# Nanobody Recognition of a Helix-Turn-Helix Regulator

The target is a helix-turn-helix transcriptional regulator from Bacillus, and the sequence shown may be one domain of it.

Target sequence: MKRFKVKGCRIKQLLHKNYKTQRQIAEDLGYSVTFINDKANFRTALRLDHAQTFAKYLKCNIEDLYEWEEEGD

Starting nanobody, numbered from 1 along the chain as shown: EVKLVESGGGLVQPGGSLRLSCAASGSGFNLDSMGWYRQTPGKQRDLVADILSDGRTFYGDSVKGRFTISRDNTKNTVYLQMNSLKPEDTAVYYCYGDFGNGDEYWGQGTQVTVSS

This is the structural model for those sequences.
Amino acid sequence: MKRFKVKGCRIKQLLHKNYKTQRQIAEDLGYSVTFINDKANFRTALRLDHAQTFAKYLKCNIEDLYEWEEEGD
Amino acid sequence: EVKLVESGGGLVQPGGSLRLSCAASGSGFNLDSMGWYRQTPGKQRDLVADILSDGRTFYGDSVKGRFTISRDNTKNTVYLQMNSLKPEDTAVYYCYGDFGNGDEYWGQGTQVTVSS
Repeated sequence: MKRFKVKGCRIKQLLHKNYKTQRQIAEDLGYSVTFINDKANFRTALRLDHAQTFAKYLKCNIEDLYEWEEEGD
Repeated sequence: EVKLVESGGGLVQPGGSLRLSCAASGSGFNLDSMGWYRQTPGKQRDLVADILSDGRTFYGDSVKGRFTISRDNTKNTVYLQMNSLKPEDTAVYYCYGDFGNGDEYWGQGTQVTVSS
């Protein structure tokens, strides 16, 4: 089994599916808007504890927050 | 303050092509991302394509290989080339953009209808 890489990020589309803005999730969970925007535009990936928090808020699993690909393709 | 204006929608036969454009107007700043979402009646808005200011692109699974997003940062304009259109691509297509300060903008939408 090869390693996995993150090919893309689904946080922004999941926010929109849940009728939430970036400002709303920042306020609801106590994050800065800058942090939310950074993650929504996939400048850096979420640390695991933040990922669990986002997944619960967005009513999904941690793995649903990102698009995955096996390394070597 | 920022206004997104879509154009290029319409009626097209299956297998055909359309090109959408979205121009951002307003004072003095670049959007961090621009992109396209689509919505059919009774469903949520789905990602079609997103392009970041650094040129990275992301596509919805159902459009990969058929649609291409591009961006002209000097005009604050994003384009969506839609090829090999299918009836299931019928939707209202919305332009979207965001800034790092948390501001998000949506266009009014343009109808794309794929029907024989």

Every structure and every verdict on binding here was computed; nothing was measured at the bench.

## Trial 1: L52F, D98W, F99W

Next to the parent sequence, the L52F/D98W/F99W variant was predicted to bind the target far worse. In the parent, L52 in CDR2 packed on the target's N41. In CDR3, D98 formed a salt bridge with K12 and hydrogen bonds to Q22 and N41, while F99 reached N37 through its backbone. The model could not place the variant with confidence, so no new contacts can be read. A likely factor is that tryptophan at 98 has no negative charge to offer K12, though three mutations arrived together. The parent sequence stayed as it was.

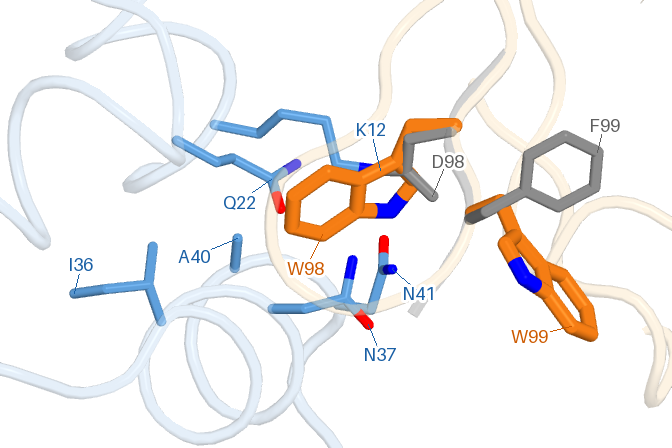
D98W and F99W with old side chains in gray, new ones in orange and the target's K12, Q22, I36, N37, A40 and N41 in blue, the variant being laid onto the earlier design's pose. Dashes in these pictures mark polar contacts in a single prediction; a bond that most other predictions lack is treated as absent in the text.

## Trial 2: G100E, N101D

Grafting G100E and N101D onto the parent sequence was predicted to leave its grip on the target about the same. Both positions lie in CDR3. G100 had only marginal contact with V33, T34 and N37, and E100 did little more, near T34, N37 and R43. Residue 101 hydrogen-bonded to R23 through its backbone before and after, which probably explains why changing its side chain mattered little. The binder's D32 gained a hydrogen bond to N41, without a predicted benefit overall. Neither mutation was carried forward.

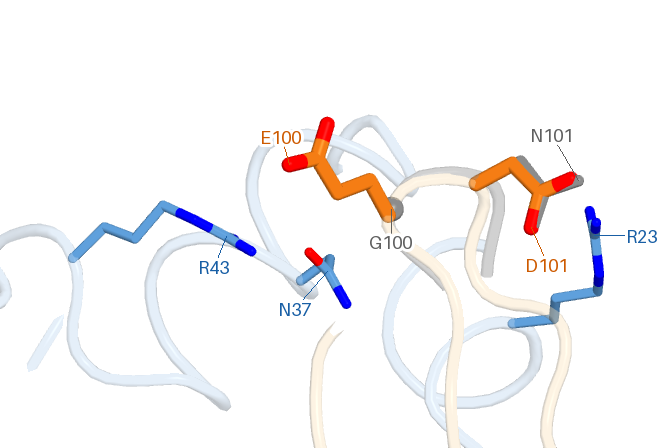
G100E and N101D beside the target's R23, N37 and R43.

## Trial 3: D32N, Y96T, E104Q

With D32N, Y96T and E104Q in the sequence, affinity was expected to be lower. In CDR1, D32 had only grazed N37, N41 and R43, and N32 hydrogen-bonded to N37 and R43. The losses fell in CDR3. Y96 had packed on K12 and H16, and T96 held no steady contact. E104 had hydrogen-bonded to H16 and to the backbone of Q22 while packing on T21 and Q22; Q104 only brushed Q22. The loss of an aromatic ring and a negative charge plausibly outweighed the gain at 32, but the trial cannot divide the blame. The parent sequence was retained.

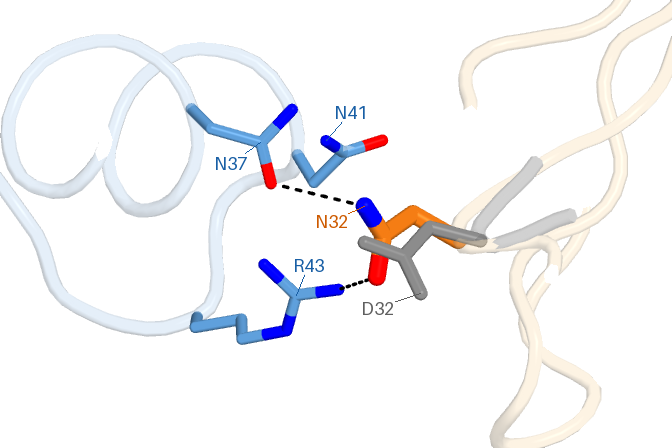
D32N beside the target's N37, N41 and R43.

## Trial 4: F99Y, G100Y, G102Y

The F99Y/G100Y/G102Y variant — drop; predicted to bind the target far worse. The parent's F99 used its backbone to hydrogen-bond to N37, while G100 and G102 lay lightly against the helix residues around V33. With three tyrosines in this short stretch of CDR3, the model gave no trustworthy placement. Bulk is the likeliest problem, since two of the replaced residues were glycines with no side chain at all. Which tyrosine did most harm is unknown, and all three were discarded.

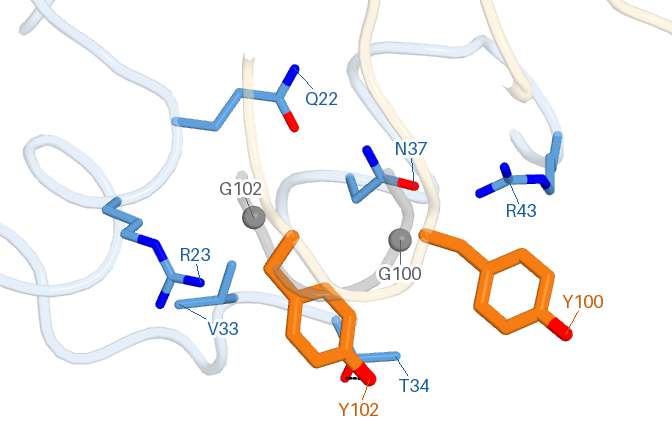
G100Y and G102Y beside the target's Q22, R23, V33, T34, N37 and R43.

## Trial 5: D50Q, G102Y

Next to the parent sequence, the D50Q/G102Y variant was predicted to bind the target far worse. D50, in CDR2, had made a salt bridge with K12, and glutamine is neutral, so that charge pairing was no longer available. G102 had sat close to Q22, R23 and V33 with little contact, and here again it became a large tyrosine. The variant's pose was too uncertain to show how either new side chain settled. Lost charge and added bulk are both reasonable suspects, and neither was isolated. The parent sequence remained unchanged.

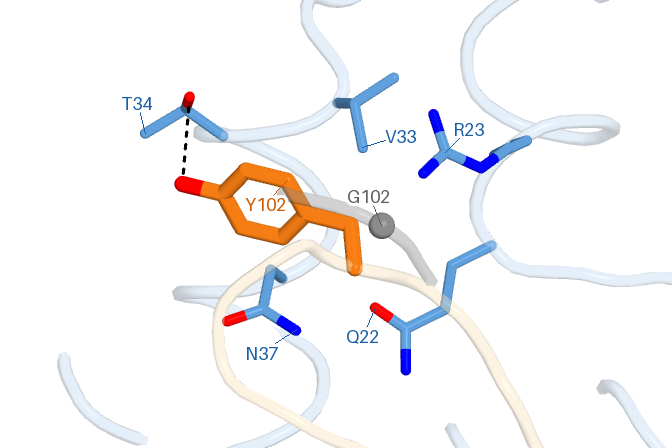
G102Y beside the target's Q22, R23, V33, T34 and N37.

## Trial 6: S33R, L52S

Grafting S33R and L52S onto the parent sequence was predicted to loosen its grip on the target severely. S33, in CDR1, had hydrogen-bonded to K12; L52, in CDR2, had packed on N41. No reliable pose emerged for the variant. Arginine at 33 would bring a positive charge towards the positively charged K12, which probably disfavored the complex, while serine at 52 gave up leucine's nonpolar bulk. The two effects cannot be separated, and both mutations were dropped.

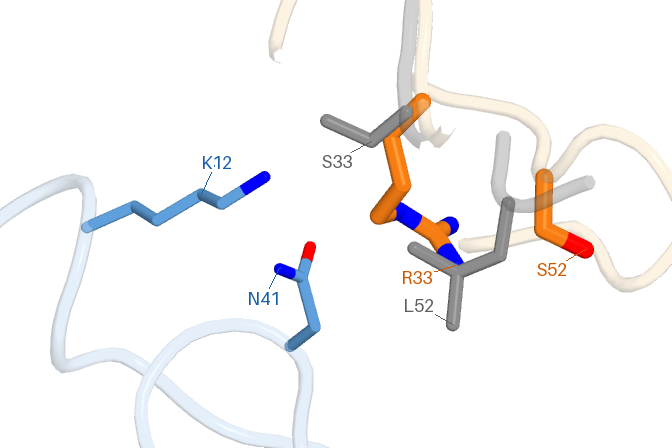
S33R and L52S beside the target's K12 and N41.

## Trial 7: D32R, S33Q, F58I

With D32R, S33Q and F58I in the sequence, affinity was expected to be far lower. D32 had lain near N37, N41 and R43, S33 had hydrogen-bonded to K12, and F58 in CDR2 had packed on G8 and F42. The variant could not be positioned confidently against the target. One probable cause is repulsion, because R32 would place a positive charge near R43. The other two changes may have contributed, with isoleucine removing an aromatic ring beside F42. None of the three was kept.

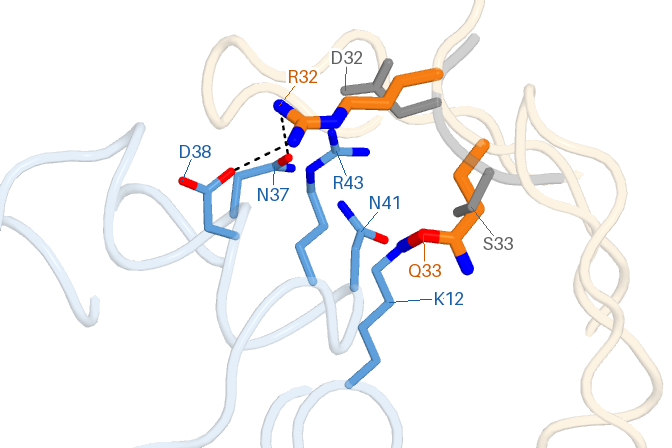
D32R and S33Q beside the target's K12, N37, D38, N41 and R43.

## Trial 8: D32I, D50P, D103S

The D32I/D50P/D103S variant — drop; predicted to bind the target far worse. All three mutations removed an aspartate. D50 had paired with K12 and D103, in CDR3, with R23, both as salt bridges, while D32 had sat near R43 without a firm contact. The variant yielded no dependable pose. Losing three negative charges opposite a basic surface is the simplest explanation, although it does not show which aspartate mattered most. The parent sequence stood.

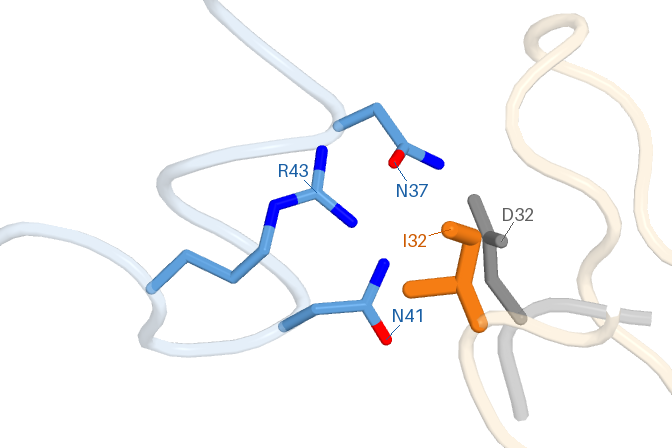
D32I beside the target's N37, N41 and R43.

## Trial 9: F58W, G100E, G102A

Next to the parent sequence, the F58W/G100E/G102A variant was predicted to bind the target better. F58 had packed on G8 and F42. W58 kept both contacts, added C9, and hydrogen-bonded to the backbone of K7. A102 packed on Q22 and V33, where glycine had made only light contact, while E100 still just skimmed V33, T34 and N37. Elsewhere, D32 gained a hydrogen bond to N41 and R56 one to the backbone of N41. Tryptophan's larger aromatic surface, with its polar ring nitrogen, probably helped, but the mutations were not tested apart. All three entered the parent sequence.

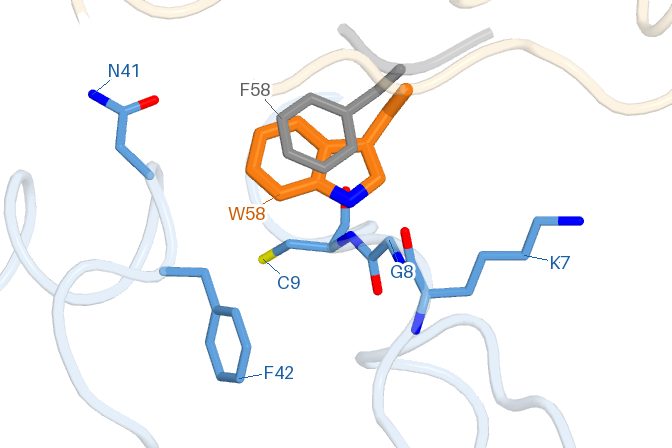
F58W beside the target's K7, G8, C9, N41 and F42.

## Trial 10: D54E, F99N

Grafting D54E and F99N onto the parent sequence was predicted to improve its grip on the target. The contacts barely explain this. In CDR2, E54 kept the salt bridge that D54 had made with R43. In CDR3, N99 kept the backbone hydrogen bond to N37, and D32 lost its hydrogen bond to N41. One possibility is that asparagine suits position 99 because the side chain there does not touch the target, leaving a greasy phenylalanine unused. Both mutations were carried forward.

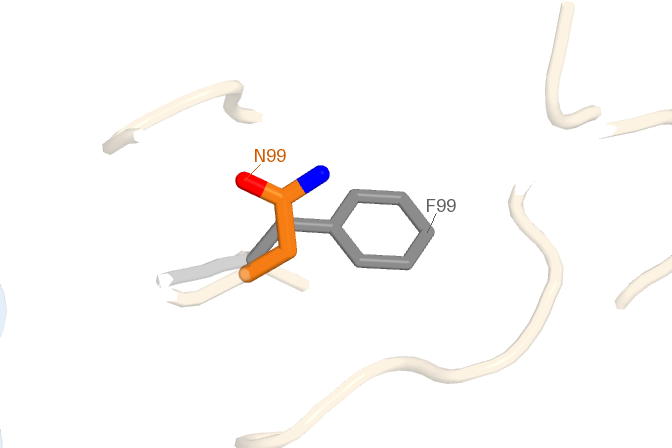
F99N in CDR3, where no target residue is close enough to be drawn.

## Trial 11: Y96P, N101Y

With Y96P and N101Y in the sequence, affinity was expected to be lower. Y96 had packed on K12 and H16 and hydrogen-bonded to Q22; P96 kept no steady contact. Y101 preserved the backbone hydrogen bond to R23 and also packed on T34. Hydrogen bonds to H16 from Y37 and E104 disappeared, as did the salt bridge between D46 and K17. Proline has neither an aromatic ring nor a hydroxyl, so it could not replace tyrosine's role, and the new contact at 101 evidently did not compensate. The parent sequence was left alone.

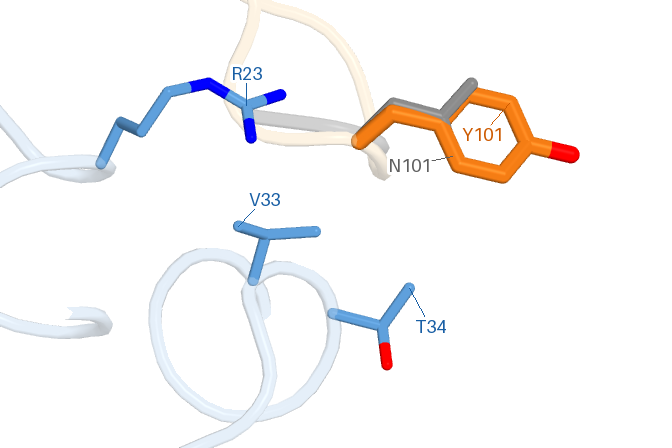
N101Y beside the target's R23, V33 and T34.

## Trial 12: E100L, E104D

The E100L/E104D variant — drop; predicted to bind the target far worse. L100 still made only slight contact, now near T34, N37 and R43. The visible damage was at 104, where glutamate had hydrogen-bonded to H16 and the backbone of Q22 and packed on T21 and Q22. D104 merely approached those residues. Aspartate carries the same charge on a shorter side chain, so reach was probably the difficulty there. E100L may have added to the loss, and both mutations were rejected.

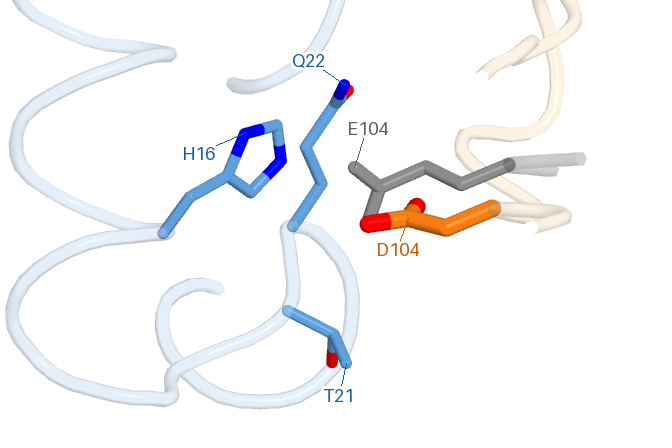
E104D beside the target's H16, T21 and Q22.

## Trial 13: S33Y, W58F

Next to the parent sequence, the S33Y/W58F variant was predicted to bind the target far worse. Y33 packed on K12 but lost serine's hydrogen bond to it. F58 packed on G8 and E67, giving up C9, F42 and the backbone of K7. The disturbance spread: D50 lost its salt bridge with K12, E54 lost its own with R43, and L52 no longer packed on N41. A bulky ring at 33 may have pushed CDR2 out of place, though W58F could share responsibility. S33 and W58 were retained.

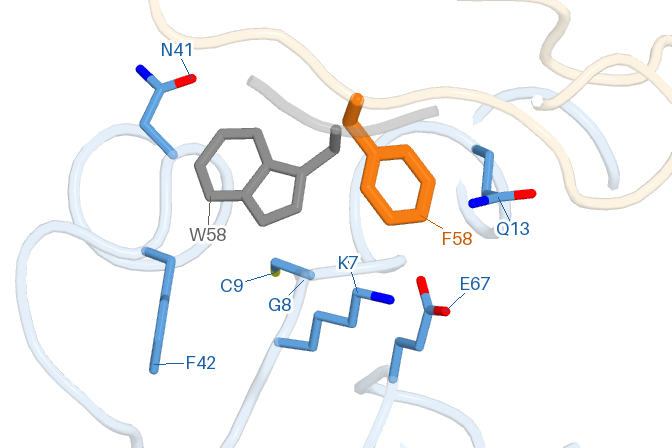
W58F beside the target's K7, G8, C9, Q13, N41, F42 and E67.

## Trial 14: D98E, E100L, E104Q

Grafting D98E, E100L and E104Q onto the parent sequence was predicted to loosen its grip on the target drastically. E98 reproduced every contact listed for D98: the salt bridge with K12 and hydrogen bonds to Q22, N37 and N41. Q104, by contrast, only grazed Q22, and Y96 stopped packing on K12 and H16. The loss of negative charge at 104 is a plausible contributor, but the contacts do not reveal whether the longer acid at 98 also did harm. The parent sequence was kept.

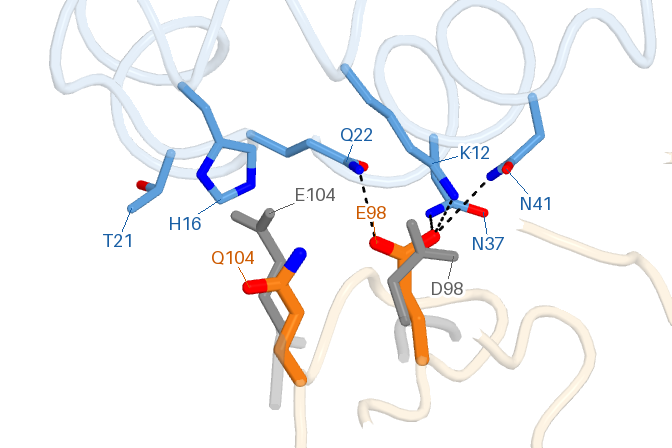
D98E and E104Q beside the target's K12, H16, T21, Q22, N37 and N41.

## Trial 15: D32S, D103W

With D32S and D103W in the sequence, affinity was expected to be higher. D32 had formed a salt bridge with R43. S32 replaced it with hydrogen bonds to N37, N41 and R43, plus one from its backbone to R43. W103 exchanged the salt bridge with R23 for packing on the same residue. Y37's hydrogen bond to H16 and D46's salt bridge with K17 were lost. Since aromatic rings can pack favorably on arginine, W103 may have repaid the missing charge, but the trial does not separate it from S32. Both mutations joined the parent sequence.

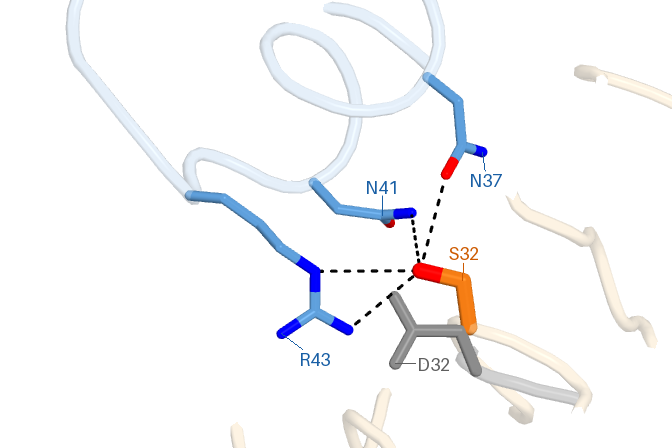
D32S beside the target's N37, N41 and R43.

## Trial 16: S32K, S33F

The S32K/S33F variant — drop; predicted to bind the target far worse. K32 packed on R43 but set like charges side by side, and serine's hydrogen bonds to N37, N41 and R43 vanished. F33 packed on K12 and N41 without the hydrogen bond S33 had made to K12. D50 also lost its salt bridge with K12, and W58 its packing on G8 and F42. Charge repulsion at 32 and excess bulk at 33 probably both worked against binding. The two serines stayed.

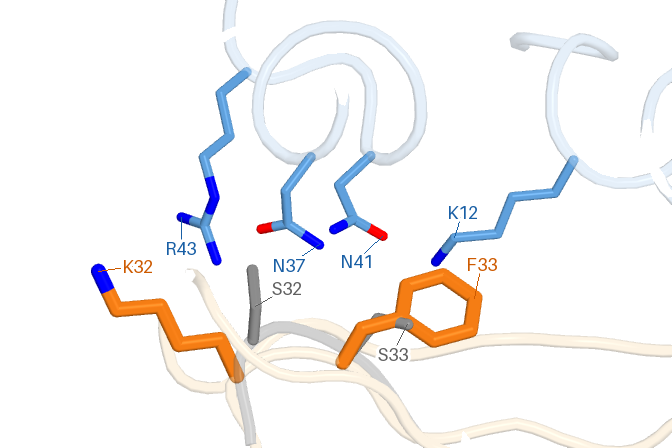
S32K and S33F beside the target's K12, N37, N41 and R43.

## Trial 17: L52R, D98L

Next to the parent sequence, the L52R/D98L variant was predicted to bind the target far worse. L52 had packed on N41 and R43, and D98 had bridged to K12 while hydrogen-bonding to Q22, N37 and N41. The model offered no credible pose for the variant. Leucine at 98 can neither carry charge nor hydrogen-bond through its side chain, and arginine at 52 would face R43 with like charge; either could underlie the result. Neither mutation was adopted.

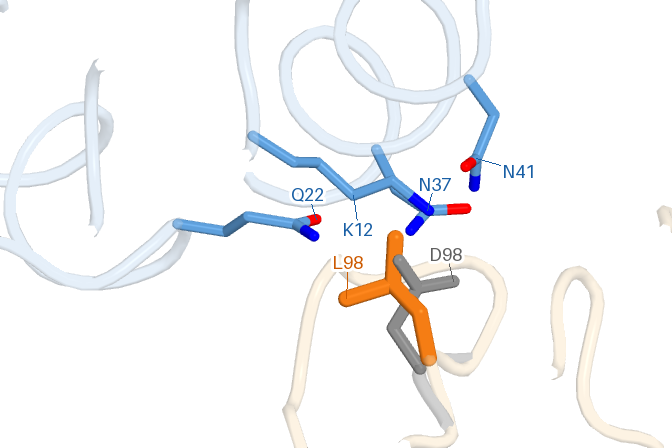
D98L beside the target's K12, Q22, N37 and N41, with the variant laid onto the earlier design's pose.

## The Final Design

The best design was the one reached with D32S and D103W, which also carried F58W, G100E, G102A, D54E and F99N. It was predicted to bind far better than the starting nanobody.

Final sequence: EVKLVESGGGLVQPGGSLRLSCAASGSGFNLSSMGWYRQTPGKQRDLVADILSEGRTWYGDSVKGRFTISRDNTKNTVYLQMNSLKPEDTAVYYCYGDNENAWEYWGQGTQVTVSS

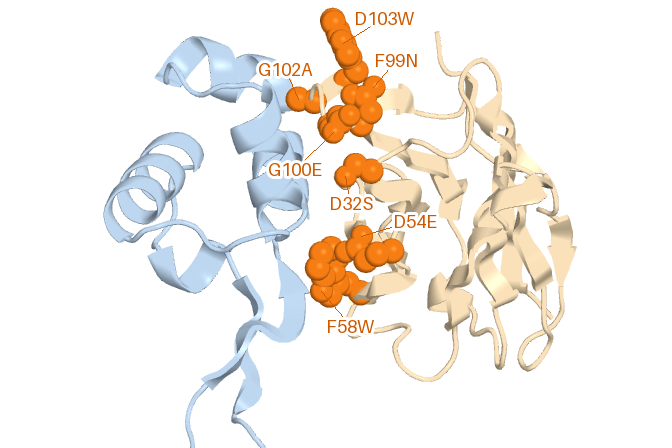
The whole final complex, with the target in pale blue, the binder in pale orange and the side chains that differ from the start as orange spheres.

## What This Target Wants from a Binder

The predictions favor a binder that answers a basic, polar surface with well-placed acids, small polar groups and a few aromatic rings. K12 is the hub: D50 and D98 pair with it and S33 hydrogen-bonds to it. Every replacement tried at these three positions came out far worse, though always alongside other mutations. At 98 even glutamate, which kept the contacts, belonged to a failing set.

E104 appears to need both its charge and its length, since glutamine and aspartate each lost its contacts with H16. Y96 should remain aromatic; threonine and proline both let go of K12 and H16. Position 58 favors tryptophan against G8 and F42, and L52 is best left as a nonpolar side chain of moderate size.

Near R43, the predictions favor serine at 32 and an acid at 54, and they speak against arginine or lysine at 32. W103 suits R23. At 99, 100 and 102, asparagine, glutamate and alanine came with improvements, while sets containing tyrosine there failed. Because most mutations were tested in groups, these preferences are best treated as hypotheses to examine one position at a time.